# Mutating a nanobody against a type 1 fimbrial pilin

The target was a type 1 fimbria pilin from Atlantibacter, possibly a single domain of the protein. Its site spanned strands (notably residues 46–49 and 77–81), neighboring loops and a short helical stretch.

Target sequence: MKKISRIAAVAALFATASAWAVNTSQDTSAVLTITGSVTQQNSACAVSLTKSSITLSSDVSNIVTQGEDATFIEPVAVSITDESGNWSQSCQQAIDQNQLAIRFTGTADNSEGSVLANMASTDGAASGVGVGIFSQAKQPISVNTGVMKLMDSNNGGIFGLQLVKLKNQTVTTGKVSSVVTVEIVRL

Starting nanobody: QVQLQESGGGTVQPGGSLKLSCSAAPEFPLRKYALGWFRQAPGQEREFVAGISKGGDSAYYADSVKGRFTISRDNAMNAVYLQMNSVKAEDTAVYYCAAKRVYRRSRSRPFEIYWGQGTQVTVSS

Predicted structure:
């Protein structure tokens, strides 16, 4: 019984320690689902993404506050093509002339509204954190209102994601879930 | 994985010509891909140079190279080419070939892109 009690206690401690161990290298893990966004506002230009689901994990002590530049980003590449997946002359010309941009729409955080809210609803959800959207240069892009200008370098662009602290909120570790829609806009 | 091999880079005088080639092994049929050329000068981001459709019936050029460069593909040779004419100092860069395929069955339209290792083009005056 003592040896069985040690095994049971070790199993309980392992379960508890696993919850605590998340805060060392994966204090907060996020799954960001990027829903498909075929824009209808732009003749013959469609957006494609390298990833439609992303897992983020961050040590809460190392993440930035919303509004600050990112320290690290998980990159997502965006490609602009015609509807068949080819490079298009009209889309390339619009990119070259700075006429196209990407907007990110989703549920904004309940502090400044600049980042994606944590939509996790189960026990163990993190609080005081959201998902920040950043340019390749690690500068913040506001959800719903900001745009990412397209760059000729990929016939598209690169944006990044990082977990961020919300202003005026206490951070707790846990799960993060968010959804963002990526869409083409005309400037 | 698709392994793209560029060749034909080197040094050329302004106003000269150079032809870049990019090929893949036969088990990686490039005919399924839109193909393109990109370039990166030191301290700059990689930029689009030229693209050619999967069917080969449409070619696309950045404004800076239009009229001077010609992209072509040869599906039998499993290759894509960039003919560079009337080259300028600003064409000095590492040139990368690319193969892109978009999967339209998902809302996010996932895509794959494969890159070569790059070939240096230097326009010396």

Both chains were numbered sequentially, without an antibody numbering scheme. All structures and binding effects here, however plausible, were computed rather than measured. Each mutant was compared with the reference, the best design up to that point. The first reference was the starting nanobody, which had no reliable modelled pose on the pilin.

## L35→M and R109→K

This pair, in CDR1 and CDR3, was predicted to bind more weakly. Both mutations were conservative, but neither design had a dependable pose, so contacts could not explain the loss. The pair was discarded.

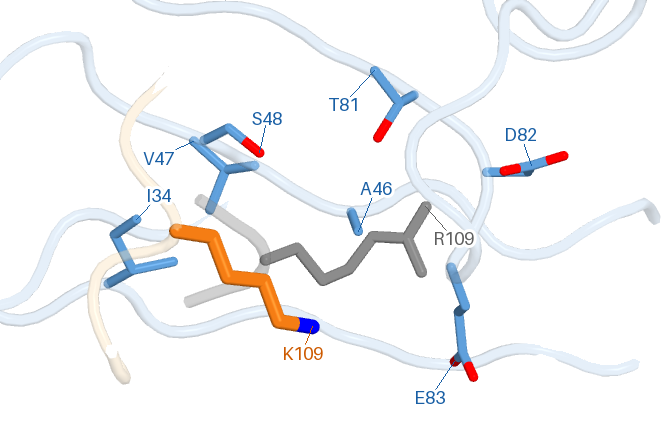
R109→K near pilin V47, T81 and D82, with the old side chain gray, the new one orange and target residues blue. Dashes in these pictures mark polar contacts in a single prediction; the text follows the consensus of the predictions, so the two can differ.

## R109→Y

The calculation disfavored tyrosine at this CDR3 position. A neutral ring replaced a flexible cation, the placement stayed uncertain, and arginine was retained.

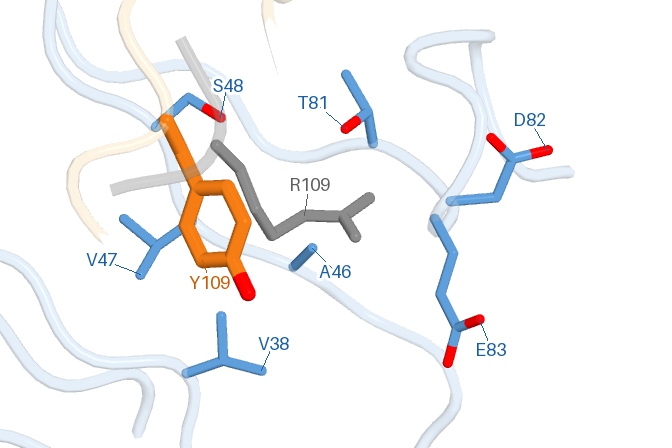
R109→Y with pilin V47, D82 and E83.

## R107→G

Removing this CDR3 side chain gave an expected weaker binder. Glycine loses a charge and loosens the backbone, but no trustworthy pose showed whether either mattered. The reference stood.

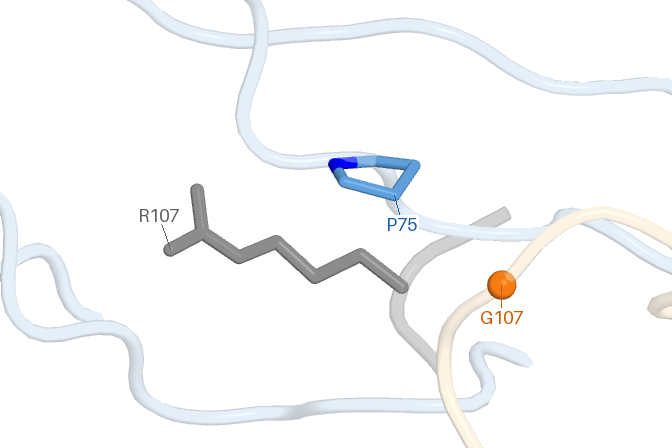
R107→G with pilin P75, the old binder overlaid on the new pose.

## R104→W and F111→N

Together, these CDR3 mutations were predicted to weaken binding. One added an aromatic ring and the other removed one. Their effects could not be separated, the pose remained unresolved, and both were dropped.

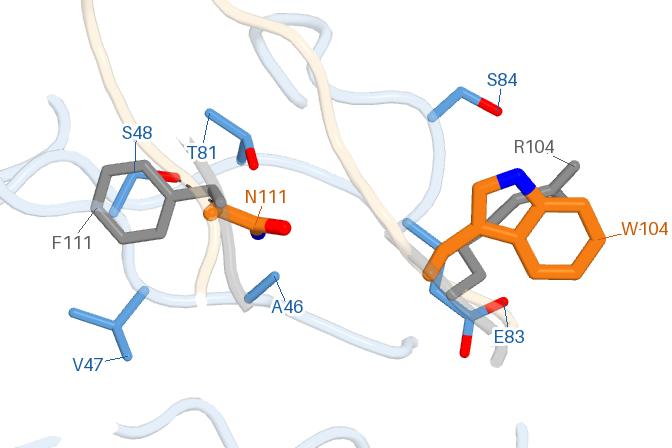
R104→W and F111→N with pilin S48, T81 and E83, the old binder overlaid on the new pose.

## K100→I and P110→I

Two isoleucines in CDR3 were disfavored by the calculation. The loop lost a charge and a rigid proline without finding a convincing placement, so the starting nanobody remained the reference.

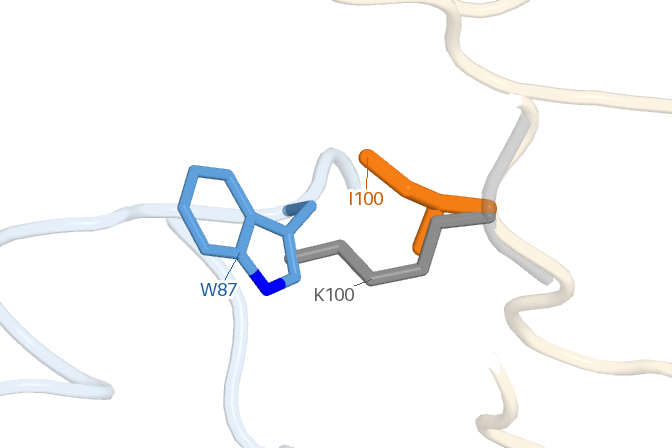
K100→I with pilin W87, the old binder overlaid on the new pose.

## Y60→M

This CDR2 mutant was predicted to bind far more tightly and became the reference. A credible pose appeared, with M60 resting against pilin W87, S88, Q89, Q92 and N154. The broad, rigid tyrosine ring may have obstructed an approach that a slimmer side chain allowed.

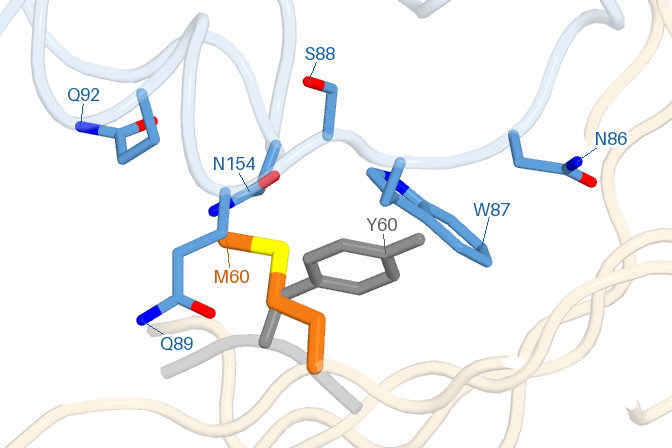
Y60→M with pilin W87, S88, Q89 and Q92.

## A34→S

Serine at this CDR1 position was expected to make a much weaker binder. It kept alanine's contact with pilin W87 and added a hydrogen bond to pilin N86. However, nanobody F38 and R46 lost hold of pilin N155, and nanobody F48 of pilin N154. The new bond apparently did not compensate for this shift, and alanine stayed.

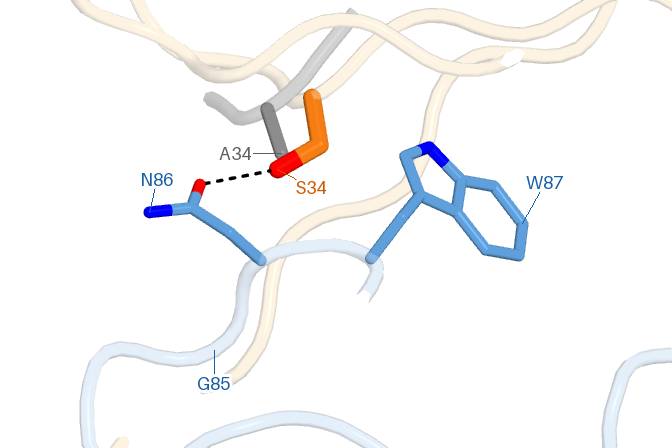
A34→S with pilin G85, N86 and W87.

## R107→G with M60 present

On the new reference, this mutation was strongly disfavored by the calculation and again discarded. R107 had lain against pilin T35 and made a backbone-to-backbone hydrogen bond with pilin G36. With glycine, the pose became unreliable. Lost side-chain contact or extra flexibility could have been responsible.

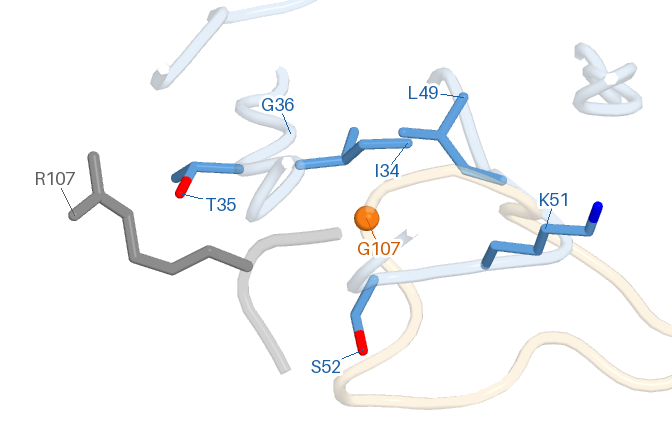
R107→G with pilin I34, T35 and G36, the mutant overlaid on the reference pose.

## S53→T and F111→N

Predicted binding was far weaker for this pair, which was not kept. In CDR2, S53 had touched pilin N86. In CDR3, F111 had covered pilin S48, L49, T50, A77, V78 and S79, its backbone hydrogen-bonded to that of L49. The mutant had no clear pose, and neither mutation could be blamed alone.

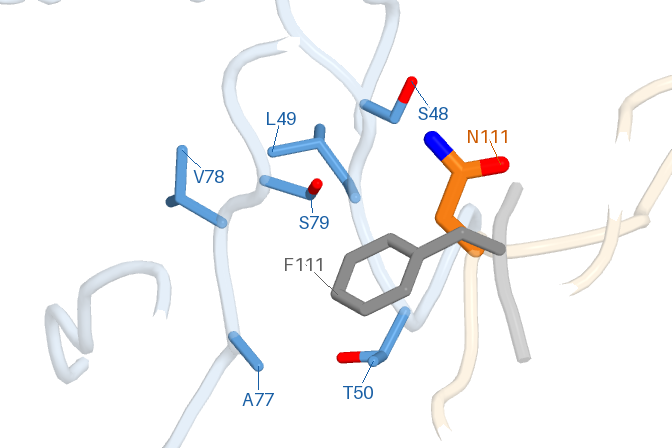
F111→N with pilin S48–T50 and A77–S79, the mutant overlaid on the reference pose.

## F111→H

Histidine alone gave a much weaker expected binder, so phenylalanine remained. The pose was no longer dependable. Imidazole is smaller and more polar than a phenyl ring, and probably suited the patch across the two pilin strands less well.

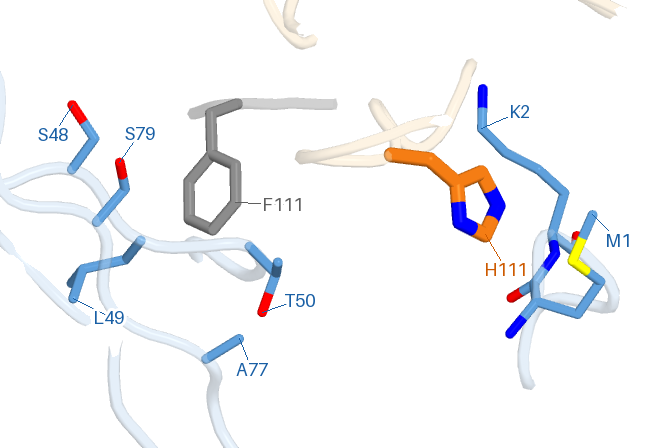
F111→H with pilin S48, L49, A77 and S79, the mutant overlaid on the reference pose.

## G36→Y

The calculation heavily disfavored this CDR1 mutation, and it was dropped. Glycine had only grazed pilin W87, while tyrosine left no credible pose. The glycine may have provided room for the pilin's bulky indole ring.

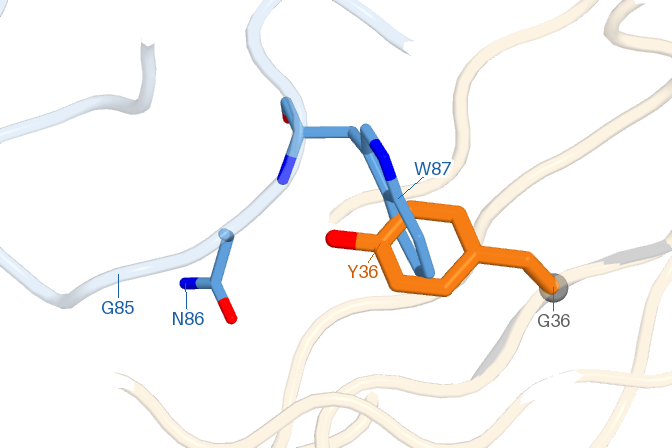
G36→Y with pilin N86 and W87, the mutant overlaid on the reference pose.

## R104→Q and F111→T

This CDR3 double mutant was predicted to bind much more weakly and was set aside. R104 had hydrogen-bonded to the backbone of pilin E83 and touched pilin S84. Its charge and the F111 ring disappeared together, so the loss of a reliable pose could not be assigned to either.

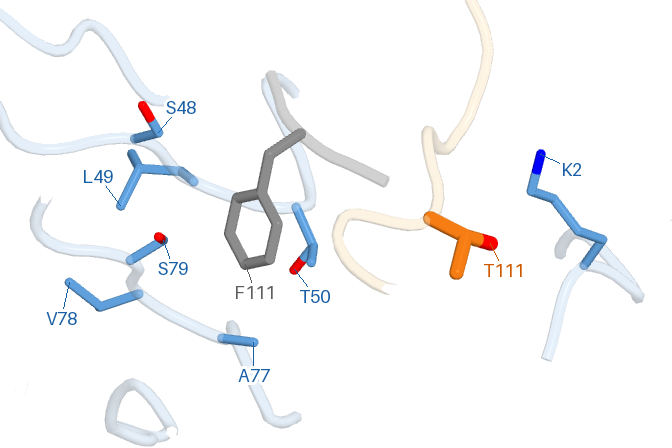
F111→T with pilin L49, T50 and V78, the mutant overlaid on the reference pose.

## F111→Y

With tyrosine here, the nanobody was expected to be a far weaker binder, and the reference stood. One added hydroxyl was enough to leave the pose uncertain. As with histidine, the result suggested that the patch preferred a nonpolar ring, since aromaticity alone was insufficient.

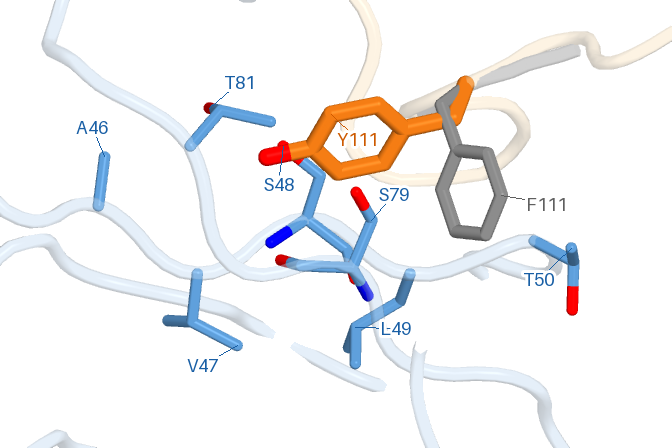
F111→Y with pilin S48, L49 and S79, the mutant overlaid on the reference pose.

## P110→I

The calculation favored this CDR3 mutation, which joined M60 in the reference. Proline had only brushed pilin L49, whereas isoleucine lay against pilin T50, K51 and S52. That broader contact probably outweighed the loss of nanobody F38's contacts with pilin N154 and N155, and of nanobody R46's backbone bond to N155. The earlier, disfavored mutant containing I110 had also carried K100→I and lacked M60, so it had not tested this mutation alone.

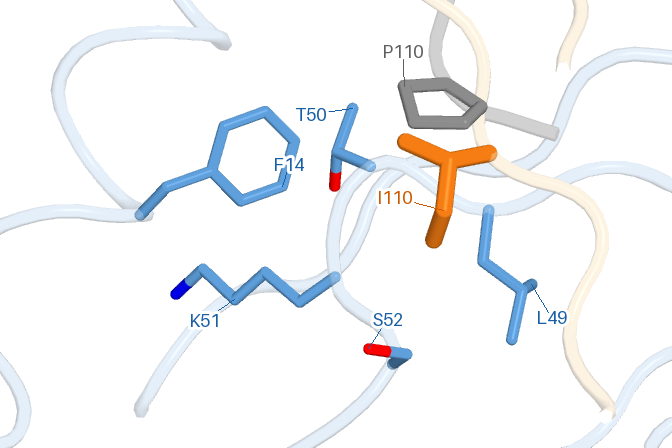
P110→I with pilin T50, K51 and S52.

## G36→T

Threonine in this CDR1 position was predicted to bind far more weakly. It touched pilin W87 and hydrogen-bonded to it, but nanobody A34 and K100 both lost contact with that tryptophan. Like tyrosine, it seemed to intrude on space that W87 needed. Glycine was retained.

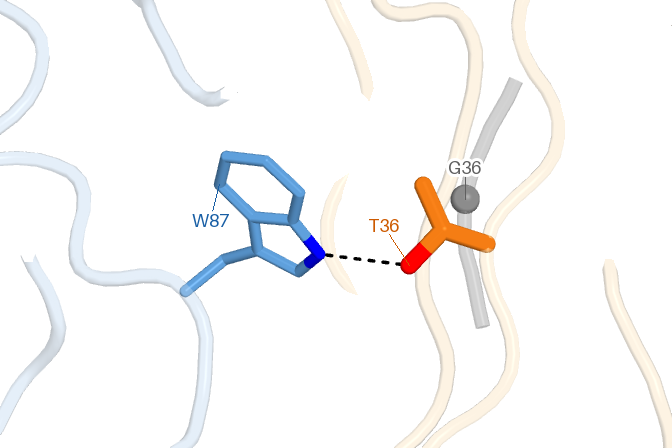
G36→T with pilin W87.

## G55→S and M60→A

These CDR2 mutations yielded an expected stronger binder, and both were kept. Position 55 made no lasting pilin contact with either residue. A60 gave up methionine's contact with pilin W87 but still met S88 and Q89. Meanwhile, nanobody F48 gained contact with pilin Q92, and the backbone of nanobody Y61 hydrogen-bonded to pilin Q89. A smaller residue may have allowed a closer approach, although neither mutation was tested alone.

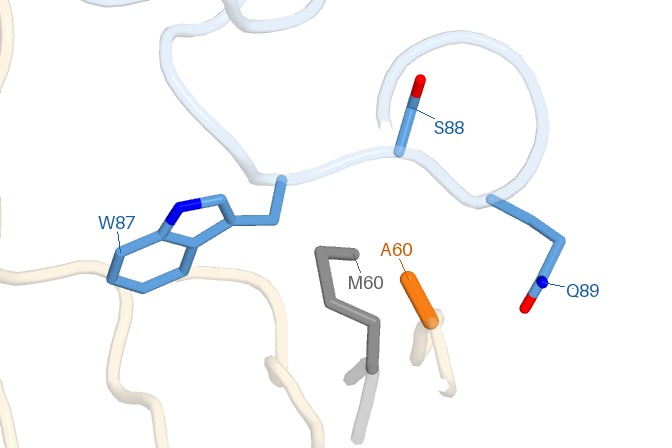
M60→A with pilin W87, S88 and Q89.

## What the pilin asked of a binder

The best design carried G55→S, Y60→A and P110→I. It had a confidently modelled interface and was predicted to bind far more tightly than the starting nanobody.

Final nanobody: QVQLQESGGGTVQPGGSLKLSCSAAPEFPLRKYALGWFRQAPGQEREFVAGISKSGDSAAYADSVKGRFTISRDNAMNAVYLQMNSVKAEDTAVYYCAAKRVYRRSRSRIFEIYWGQGTQVTVSS

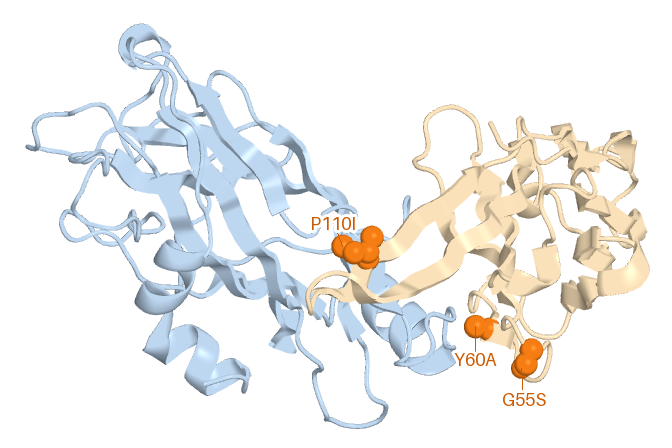
The whole final complex, with the pilin pale blue, the nanobody pale orange and side chains that differ from the start as orange spheres.

The predictions favored two main areas of contact. In one, CDR3 ran along the pilin strands, with R109 and F111 both forming backbone hydrogen bonds to pilin L49. R109 also bonded to pilin T81 and the backbones of V47, D82 and E83, a role suited to arginine's reach and multiple donors. The calculation preferred hydrophobic isoleucine to proline at 110, phenylalanine at 111, and retention of arginine at 107, although R107 was not among the final contacts.

In the other, pilin W87 sat against nanobody A34, F38, F48 and K100, with K100 also hydrogen-bonding to pilin S79. Here the predictions favored leaving room: alanine at 34, glycine at 36, and a small or slim nonaromatic residue at 60, facing pilin S88 and Q89. Nanobody E47 remained near the like-charged pilin D152, a possible repulsion that was never tested.

The calculations argued against bulk beside W87, polar replacements for F111, and new hydrogen bonds gained at the expense of surrounding contacts.